Client: A methionine sits beside a phenylalanine on a helix of my target, an antibiotic biosynthesis monooxygenase family protein from Rhodobacterales. What does an antibody Fv need to fit that site?

The target sequence is: MTKAAEIVTFRLKPEATPDAFRAAMDTMQPFVDRHGGVISRTLSCDDTGLWTDHILWESLEAAQSLAAQFMEAPETQAARDLIDGPTVEMRHAMVHMQKG

The starting design is: VH: EVQLVESGGGLVQPDGSLRLSCAVSGYKDIYWVSLNWIRQTPGKGLEWVASVLGNLGTFYNPSVKGRITISRDGSKNTFYLQMNSLRAEDTAVYYCAKYGVLPDGSVDDVWGQGTLVTVSS VL: DIQLTQSPSSLSASVGDRVTITCRASKSIYKYKYNYLNWYQQKPGRAPKLLIYAADNLQSGVPSRFSGSGSGTHFTLTISSLQPEDFATYYCQQRYPYSWTFGQGTKVEIK

This is the structural model for those sequences.
């Protein structure tokens, strides 16, 4: 089964802080853990304020399944309230090489 | 309490165009709303037409791809279904529906009342 | 790509009867511990109403005479004792991962 990368980029609303956003992302984690299929997840932010949520999934199907279960989940509400929705971009890519 | 209200249906000539609207209330940021257009004819039952799944993108039934476009306007809390090159088989009641799987696995399922589109013959 | 086939297409029954409707999926819709199969009831002139979600869970506000069972490719909706308000058309529906598919419907009529 071929692994898939999910890459999500976005900006936060002007009133949001990184600490509040990280806390909001933490509240989603138990749901993600129960669903399964995540191999690794890295959340980063560059010096322009562009956030990247890079998720390595065991399959594209796993990523799609979580999206179908998650998009309006109450645990995602805190993060959704802080993210500037129109700035969100998401893509899936099949993994060809992973080291580390 | 989320409510959905469709509008914009009516009588249209073959090969014509029509834009349907789905006004969403009870929700603050429609960029996070997953919204679906479902249509129904007596002979075909329920048929999925198109969806906007939050910021994941737009998805279309192959039978309507190329003729139908779904979009949204966050300033008006409204989703749109643009239908072009209409055919007799597009005659149906069109519903918008919000659908989501909650963390406990349950479904949040809300439908509008429907709007009738009639393509004259 | 996933097709749902309901059986029967219609049936006639009396109040108090036990009614069973089946739905078969062309591919498994059990993914990551979740069956993506729902059951809807629709009365004329009304939008569909969700009865059963995830194959066997009763939606809030739906009477306990309704139940669902099955997994993967075979699913069943049961009405244990049919009531006058239950004469309607029933649809199975799936949503995996992003497209929707409905069964063709089962009309339950008064005998």
């Amino acid at each position: 089964m071929t692994k898939a990368a999910e890459i999500v980029t976005f900006r936060l609303k002007p009133e949001a802080t990184p600490d509040a956003f990280r806390a909001a992302m933490d509240t989603m984690q138990p749901f993600v853990d129960r669903h399964g299929g995540v191999i690794s997840r890295t959340l980063s932010c560059d010096d322009t304020g562009l956030w990247t949520d890079h998720i390595l999934w065991e399959s594209l199907e796993a990523a799609q399944s979580l999206a179908a279960q998650f998009m309006e989940a109450p645990e995602t509400q805190a993060a959704r309230d802080l993210i500037d929705g129109p700035t969100v971009e998401m893509r899936h890519a099949m993994v060809h090489m992973q080291k580390g | 309490e989320v409510q959905l209200v469709e509008s914009g249906g009516g009588l249209v000539q073959p090969d014509g165009s029509l834009r349907l609207s789905c006004a969403v209330s009870g929700y603050k940021d429609i960029y996070w709303v997953s919204l679906n257009w479902i249509r129904q004819t007596p002979g075909k039952g329920l048929e999925w037409v198109a969806s906007v799944l939050g910021n994941l993108g737009t998805f279309y039934n192959p039978s309507v791809k190329g003729r139908i476009t779904i979009s949204r306007d966050g300033s008006k809390n409204t989703f749109y279904l643009q239908m072009n090159s209409l055919r007799a088989e597009d005659t149906a009641v069109y519903y918008c529906a919000k659908y989501g799987v909650l963390p406990d696995g349950s479904v949040d399922d809300v439908w509008g009342q429907g709007t009738l589109v009639t393509v004259s013959s | 790509d996933i097709q749902l086939t309901q059986s029967p297409s219609s049936l006639s029954a009396s109040v108090g009867d036990r009614v069973t409707i089946t739905c078969r999926a062309s591919k498994s819709i059990y993914k990551y511990k979740y069956n993506y199969l729902n059951w809807y009831q629709q009365k004329p002139g009304r939008a569909p109403k969700l009865l059963i979600y995830a194959a066997d869970n009763l939606q809030s506000g739906v009477p306990s005479r309704f139940s669902g069972s099955g997994s993967g490719t075979h699913f069943t909706l049961t009405i244990s004792s049919l009531q006058p308000e239950d004469f309607a058309t029933y649809y199975c529906q799936q949503r995996y991962p992003y497209s929707w598919t409905f069964g063709q419907g089962t009309k339950v009529e008064i005998k």

Consultant: That hydrophobic pair is target F70 and M71, with residues numbered sequentially along each chain, the antibody's included. All the structures and binding outcomes here come from computation, and none from measurement.

In the starting model, heavy-chain W32 lies against target R80, I83, G85 and V88, and heavy-chain L56 against A67 and M90. The light chain covers a more polar stretch, including target E61, Q64 and S65.

Client: What does the light-chain mutation Y32H do?

Consultant: It ranks worse, so the starting design remains the incumbent. This CDR-L1 tyrosine rests against target H35, G36, E61 and A62 and hydrogen bonds to S59. The shorter histidine may be unable to span that surface, but its design has no reliable pose to confirm this.

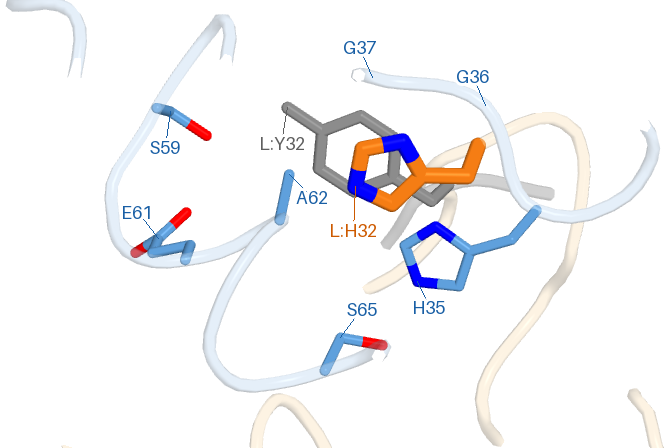
Light-chain Y32H is shown with the old side chain in gray, the new one in orange and target residues, including H35, S59 and E61, in blue. Dashes in these pictures mark polar contacts in a single prediction; the text counts only contacts that most of the models share.

Client: And heavy-chain L56F?

Consultant: That design ranks better and becomes the incumbent, so the mutation is carried forward. In CDR-H2, leucine touches target A67 and M90, whereas phenylalanine meets F70, M71, V88 and M90. Heavy-chain L53 also picks up target A68. The larger, flat ring probably fills the hydrophobic patch between helix and strand more fully.

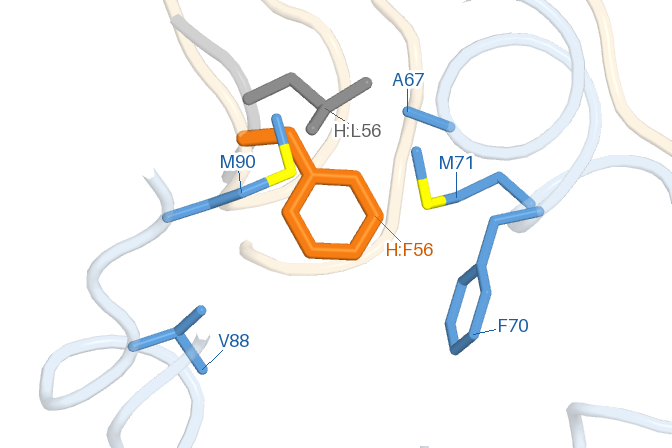
Heavy-chain L56F appears among target A67, F70, M71, V88 and M90.

Client: How about heavy-chain G54R, in the same loop?

Consultant: It ranks far lower than the incumbent. The glycine only grazes target M71, and the arginine design cannot be placed with confidence. A long, charged side chain may be hard to accommodate beside a hydrophobic surface, or the loop may need glycine's flexibility.

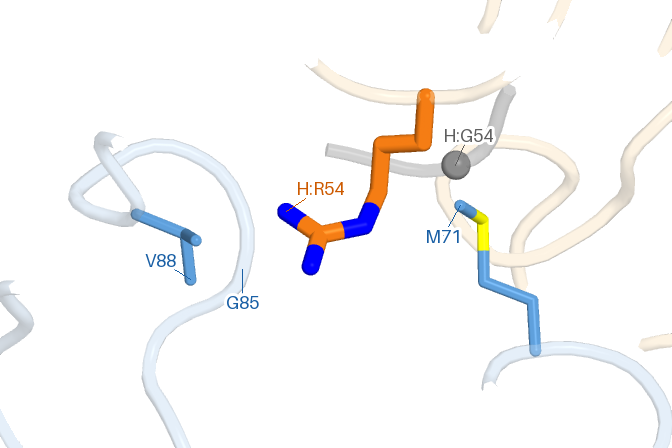
Heavy-chain G54R is drawn with target M71, G85 and V88.

Client: What happens with heavy-chain F56I?

Consultant: The design ranks far worse. Isoleucine keeps target M71 and M90 and touches A67, but gives up F70 and V88. Elsewhere, heavy-chain L53 loses target A68, while light-chain Y32 gains G36. Hydrophobicity alone seems insufficient, since a short, branched side chain lacks the ring's reach.

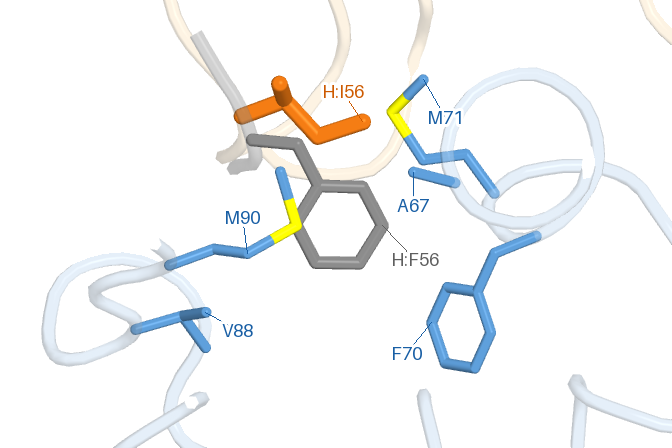
Target A67, F70, M71, V88 and M90 are shown around heavy-chain F56I.

Client: Where does light-chain Y98W land?

Consultant: It ranks lower than the incumbent. Both rings lie against target Q64 and A68 from CDR-L3, so the direct contacts don't explain the result. Heavy-chain L53 loses its contact with A68, which could mean that the bulkier ring disturbs its surroundings.

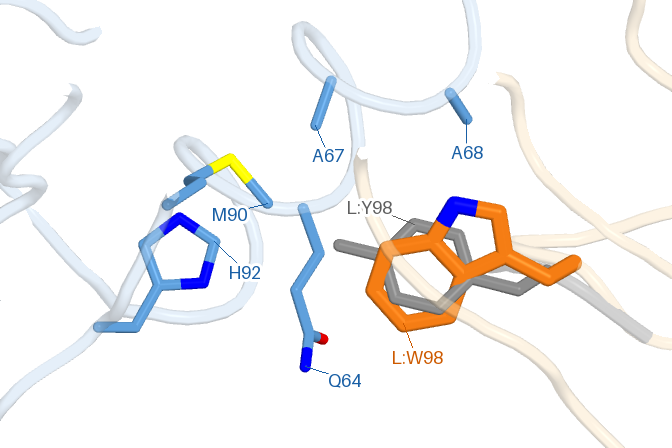
Light-chain Y98W is seen with target Q64, A68 and nearby residues.

Client: What about heavy-chain W32H?

Consultant: That one ranks far worse. In the incumbent, this CDR-H1 tryptophan spreads across target F70, M71, R80, I83 and V88 and hydrogen bonds to the R80 backbone. Histidine, smaller and more polar, presumably cannot cover that surface, though there is no trustworthy pose to inspect.

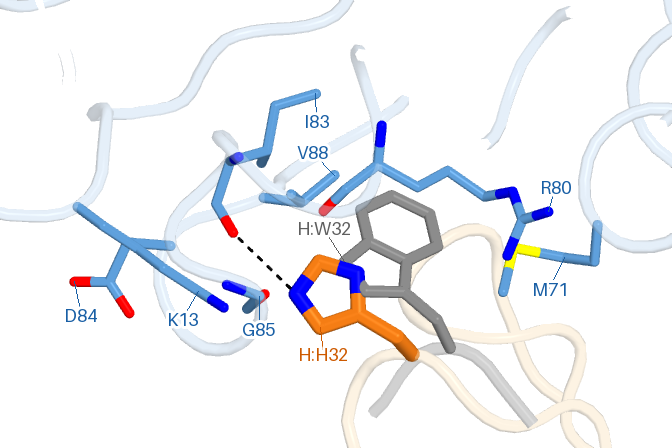
Heavy-chain W32H is pictured with target M71, R80, I83 and V88.

Client: How does heavy-chain V101Y fare?

Consultant: It ranks worse. The CDR-H3 valine only brushes target E72, and tyrosine makes similarly faint contact with Q69, E72 and P74. Meanwhile, heavy-chain L53 comes away from target M71. The added bulk appears to unsettle existing packing without finding a firm seat of its own.

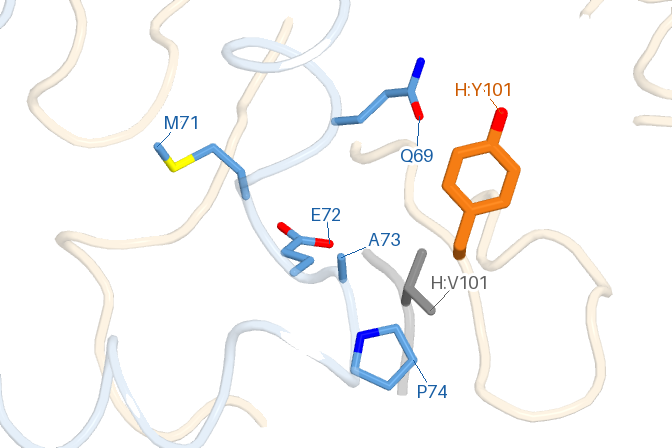
Heavy-chain V101Y appears beside target Q69, E72 and P74.

Client: And heavy-chain F56Y?

Consultant: This design ranks far lower. Tyrosine keeps target M90, touches A67 and H92, and hydrogen bonds to H92, but leaves F70, M71 and V88. Heavy-chain L53 also loses M71. New contacts from heavy-chain K98, L102 and P103 to target E72, P74 and E75, respectively, do not compensate. Burying a hydroxyl without a partner is costly, so it may draw the ring off the hydrophobic patch toward the histidine.

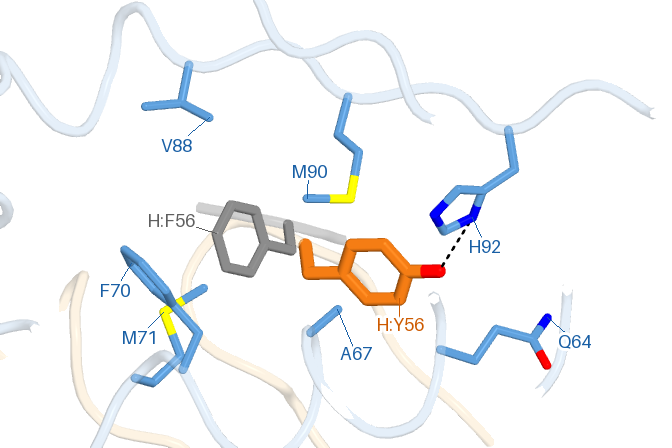
Heavy-chain F56Y is shown with target A67, F70, M71, V88, M90 and H92.

Client: What comes of heavy-chain N55L?

Consultant: It ranks worse than the incumbent. Asparagine and leucine both sit against target G85 and V88, but with leucine in this CDR-H2 position, the neighbouring heavy-chain F56 loses V88. My inference is that leucine finds nothing new to cover and interferes with the ring next door.

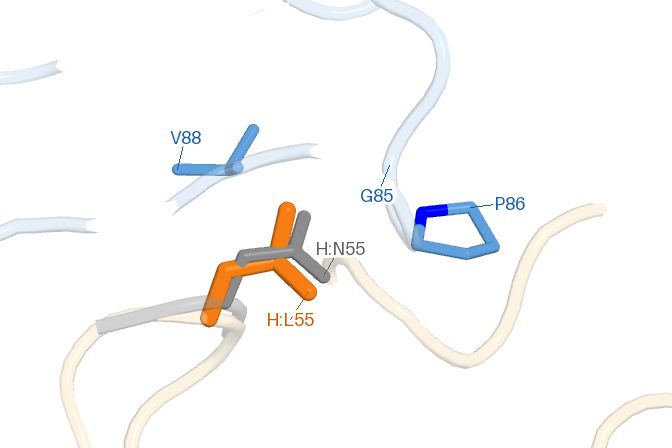
Target G85, P86 and V88 accompany heavy-chain N55L.

Client: What about light-chain Y96Q?

Consultant: It ranks about the same, and the incumbent stays. The CDR-L3 tyrosine leans on target E61, while glutamine has no lasting contact. Elsewhere, heavy-chain N55 gains hydrogen bonds to the backbones of target P86 and V88, and heavy-chain V101 forms a backbone-to-backbone hydrogen bond with E72. Either these offset the loss, or the tyrosine contributes little.

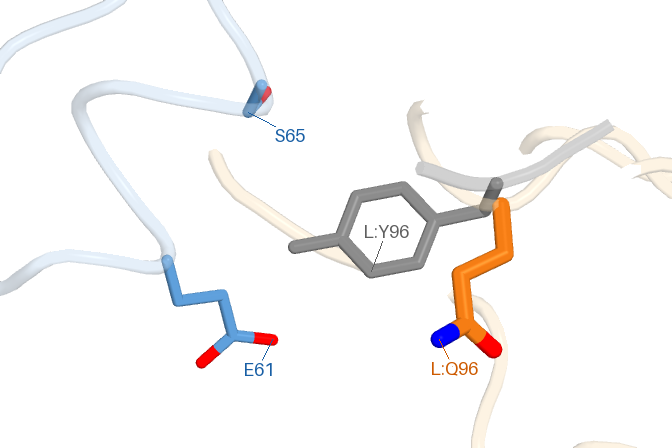
Light-chain Y96Q is drawn beside target E61 and S65.

Client: How does heavy-chain F56M compare?

Consultant: Methionine ranks lower. It reaches target A67, M71 and M90 but misses F70 and V88, and heavy-chain L53 loses M71. A slender, flexible side chain is probably a poor substitute for a broad, rigid face here.

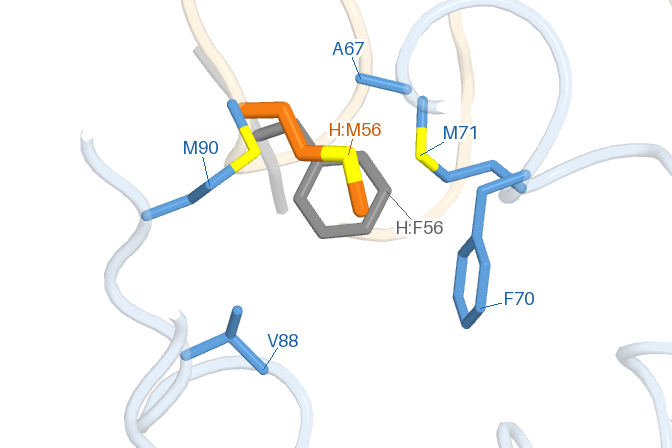
Heavy-chain F56M is pictured among target A67, F70, M71, V88 and M90.

Client: And reversing a charge, with light-chain R95D?

Consultant: The design ranks roughly level with the incumbent and is not kept. The CDR-L3 arginine scarcely reaches target A68, and aspartate makes no consistent contact. The position seems too loosely engaged for this charge reversal to matter.

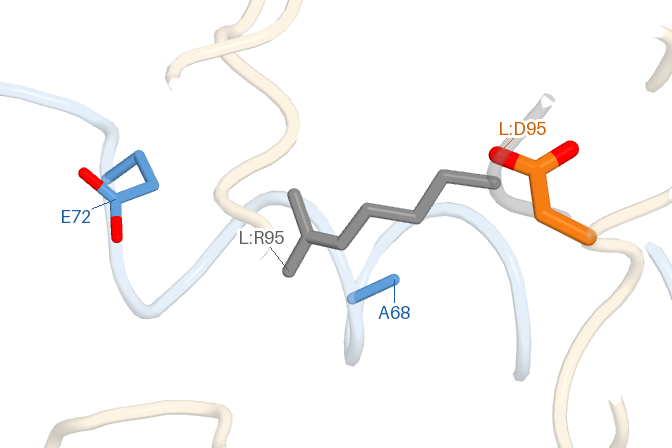
Light-chain R95D appears with target A68 and E72.

Client: What does heavy-chain W32Q do?

Consultant: It ranks far worse. Glutamine preserves both the contact with target R80 and the hydrogen bond to its backbone, yet loses F70, M71, I83 and V88. That suggests the hydrogen bond cannot stand in for tryptophan's broad nonpolar surface.

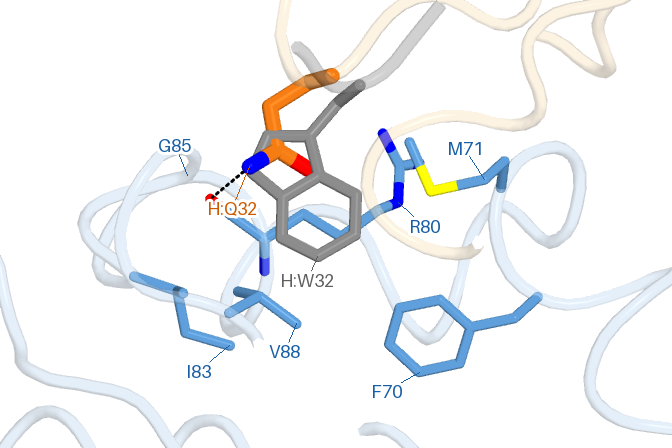
Heavy-chain W32Q is shown with target F70, M71, R80, I83 and V88.

Client: Where does light-chain Y98M come out?

Consultant: It ranks lower. Methionine holds on to target Q64 but not A68, and light-chain Y32 loses E61. Heavy-chain N55 gains hydrogen bonds to the target backbone at P86 and V88, evidently not enough to compensate. The tyrosine's shape may help seat the light chain.

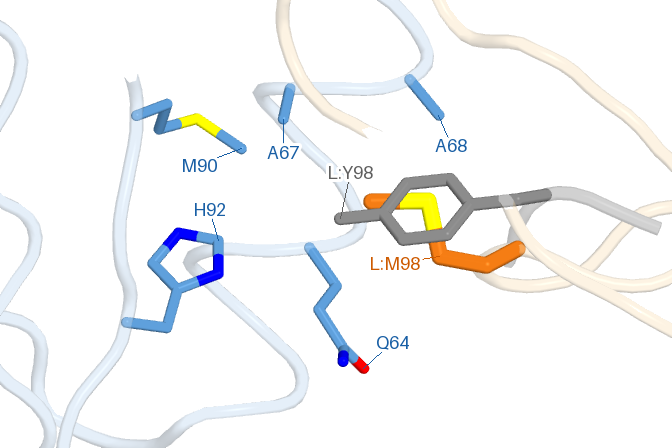
Light-chain Y98M is drawn near target Q64, A67 and A68.

Client: And light-chain Y98S?

Consultant: Serine also ranks worse than the incumbent. It barely reaches target Q64 and loses A68, and light-chain Y32 again parts from E61. With larger, more flexible and smaller replacements all falling short, tyrosine looks well matched to this spot.

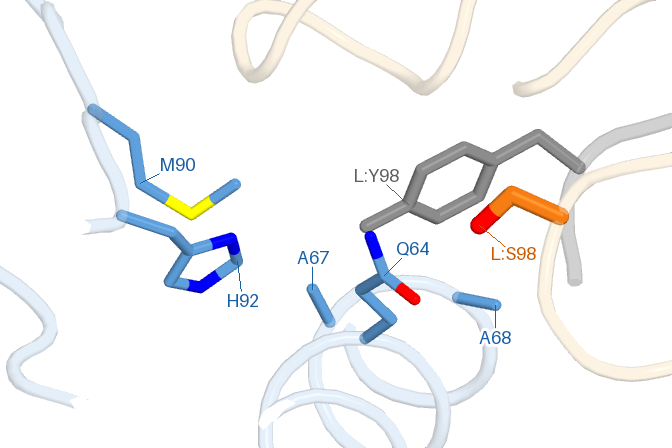
Target Q64, A67 and A68 are seen with light-chain Y98S.

Client: How about heavy-chain W32L?

Consultant: That design ranks worse. Leucine keeps target M71, R80 and I83 and adds G85, but loses F70, V88 and the backbone hydrogen bond. Heavy-chain Y27 gains a hydrogen bond to target R80, as does heavy-chain N55 to the backbones of P86 and V88. However, heavy-chain L53 loses target M71, and light-chain Y32 loses E61. The drop is milder than with histidine or glutamine, plausibly because leucine preserves some hydrophobic packing.

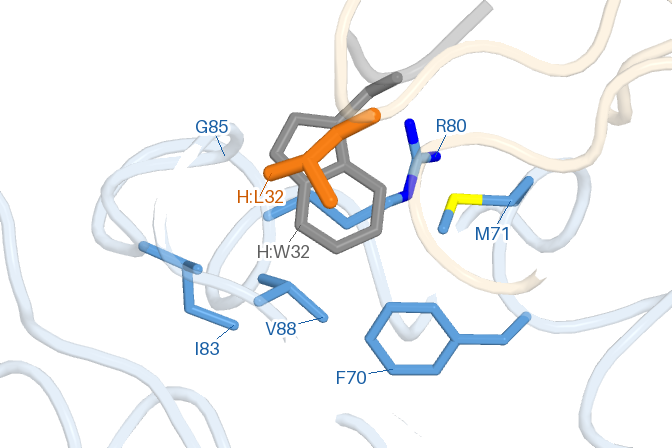
Heavy-chain W32L appears among target F70, M71, R80, I83, G85 and V88.

Client: What happens with heavy-chain F56W?

Consultant: It ranks higher and becomes the incumbent. Tryptophan retains target F70, M71, V88 and M90, extends to V8 and A67, and hydrogen bonds to the A67 backbone. Light-chain K33 gains a hydrogen bond to the backbone of target H35, while heavy-chain L53 loses A68. Unlike tyrosine's hydroxyl, the indole NH can apparently find a partner while the ring stays on the hydrophobic patch.

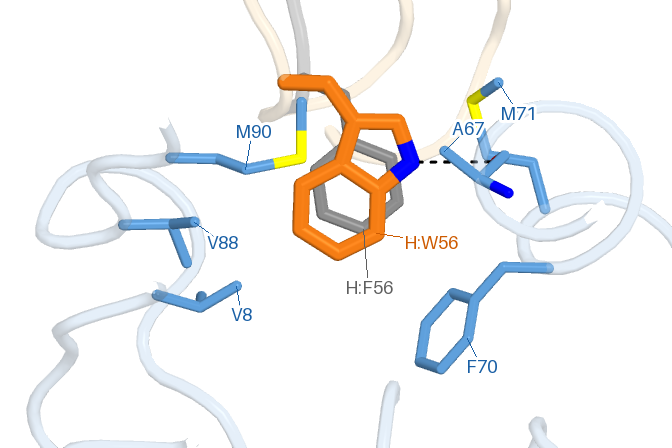
Heavy-chain F56W is shown with target V8, A67, F70, M71, V88 and M90.

Client: Which design is best overall?

Consultant: The one with heavy-chain W56, which ranks far better than the start. Its only net mutation is heavy-chain L56W, reached by way of phenylalanine.

Its sequence is: VH: EVQLVESGGGLVQPDGSLRLSCAVSGYKDIYWVSLNWIRQTPGKGLEWVASVLGNWGTFYNPSVKGRITISRDGSKNTFYLQMNSLRAEDTAVYYCAKYGVLPDGSVDDVWGQGTLVTVSS VL: DIQLTQSPSSLSASVGDRVTITCRASKSIYKYKYNYLNWYQQKPGRAPKLLIYAADNLQSGVPSRFSGSGSGTHFTLTISSLQPEDFATYYCQQRYPYSWTFGQGTKVEIK

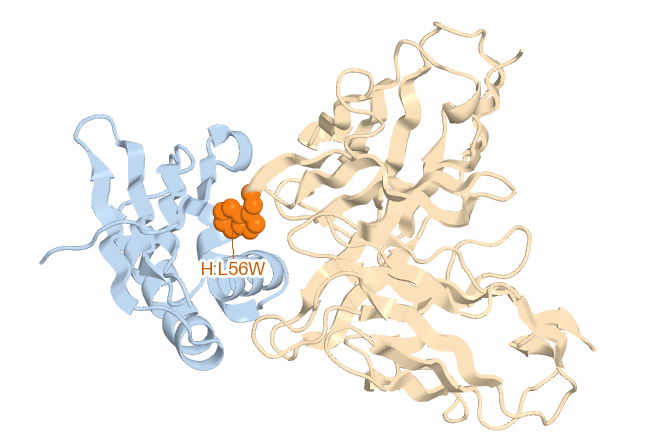
The whole final complex has the target in pale blue, the binder in pale orange and the changed side chain, heavy-chain W56, as orange spheres.

Client: So what does this target want from a binder?

Consultant: The predictions favor tryptophans at heavy-chain positions 32 and 56, both meeting target F70 and M71. At 56, tryptophan leads and phenylalanine follows, and they are the only residues tried there that reach F70. At 32, broad hydrophobic coverage appears to matter more than the hydrogen bond to target R80.

Around that core, they favor keeping light-chain Y32 against target H35 and E61, light-chain Y98 against Q64, and heavy-chain G54 and N55. Light-chain positions 95 and 96 each tolerate the replacement tried.

For predicted binding, avoid smaller or more polar residues at heavy-chain 32, tyrosine or nonaromatic residues at 56, and arginine at 54, leucine at 55 or tyrosine at 101 of the same chain. An added hydrogen bond seems worthwhile here only when the hydrophobic packing survives.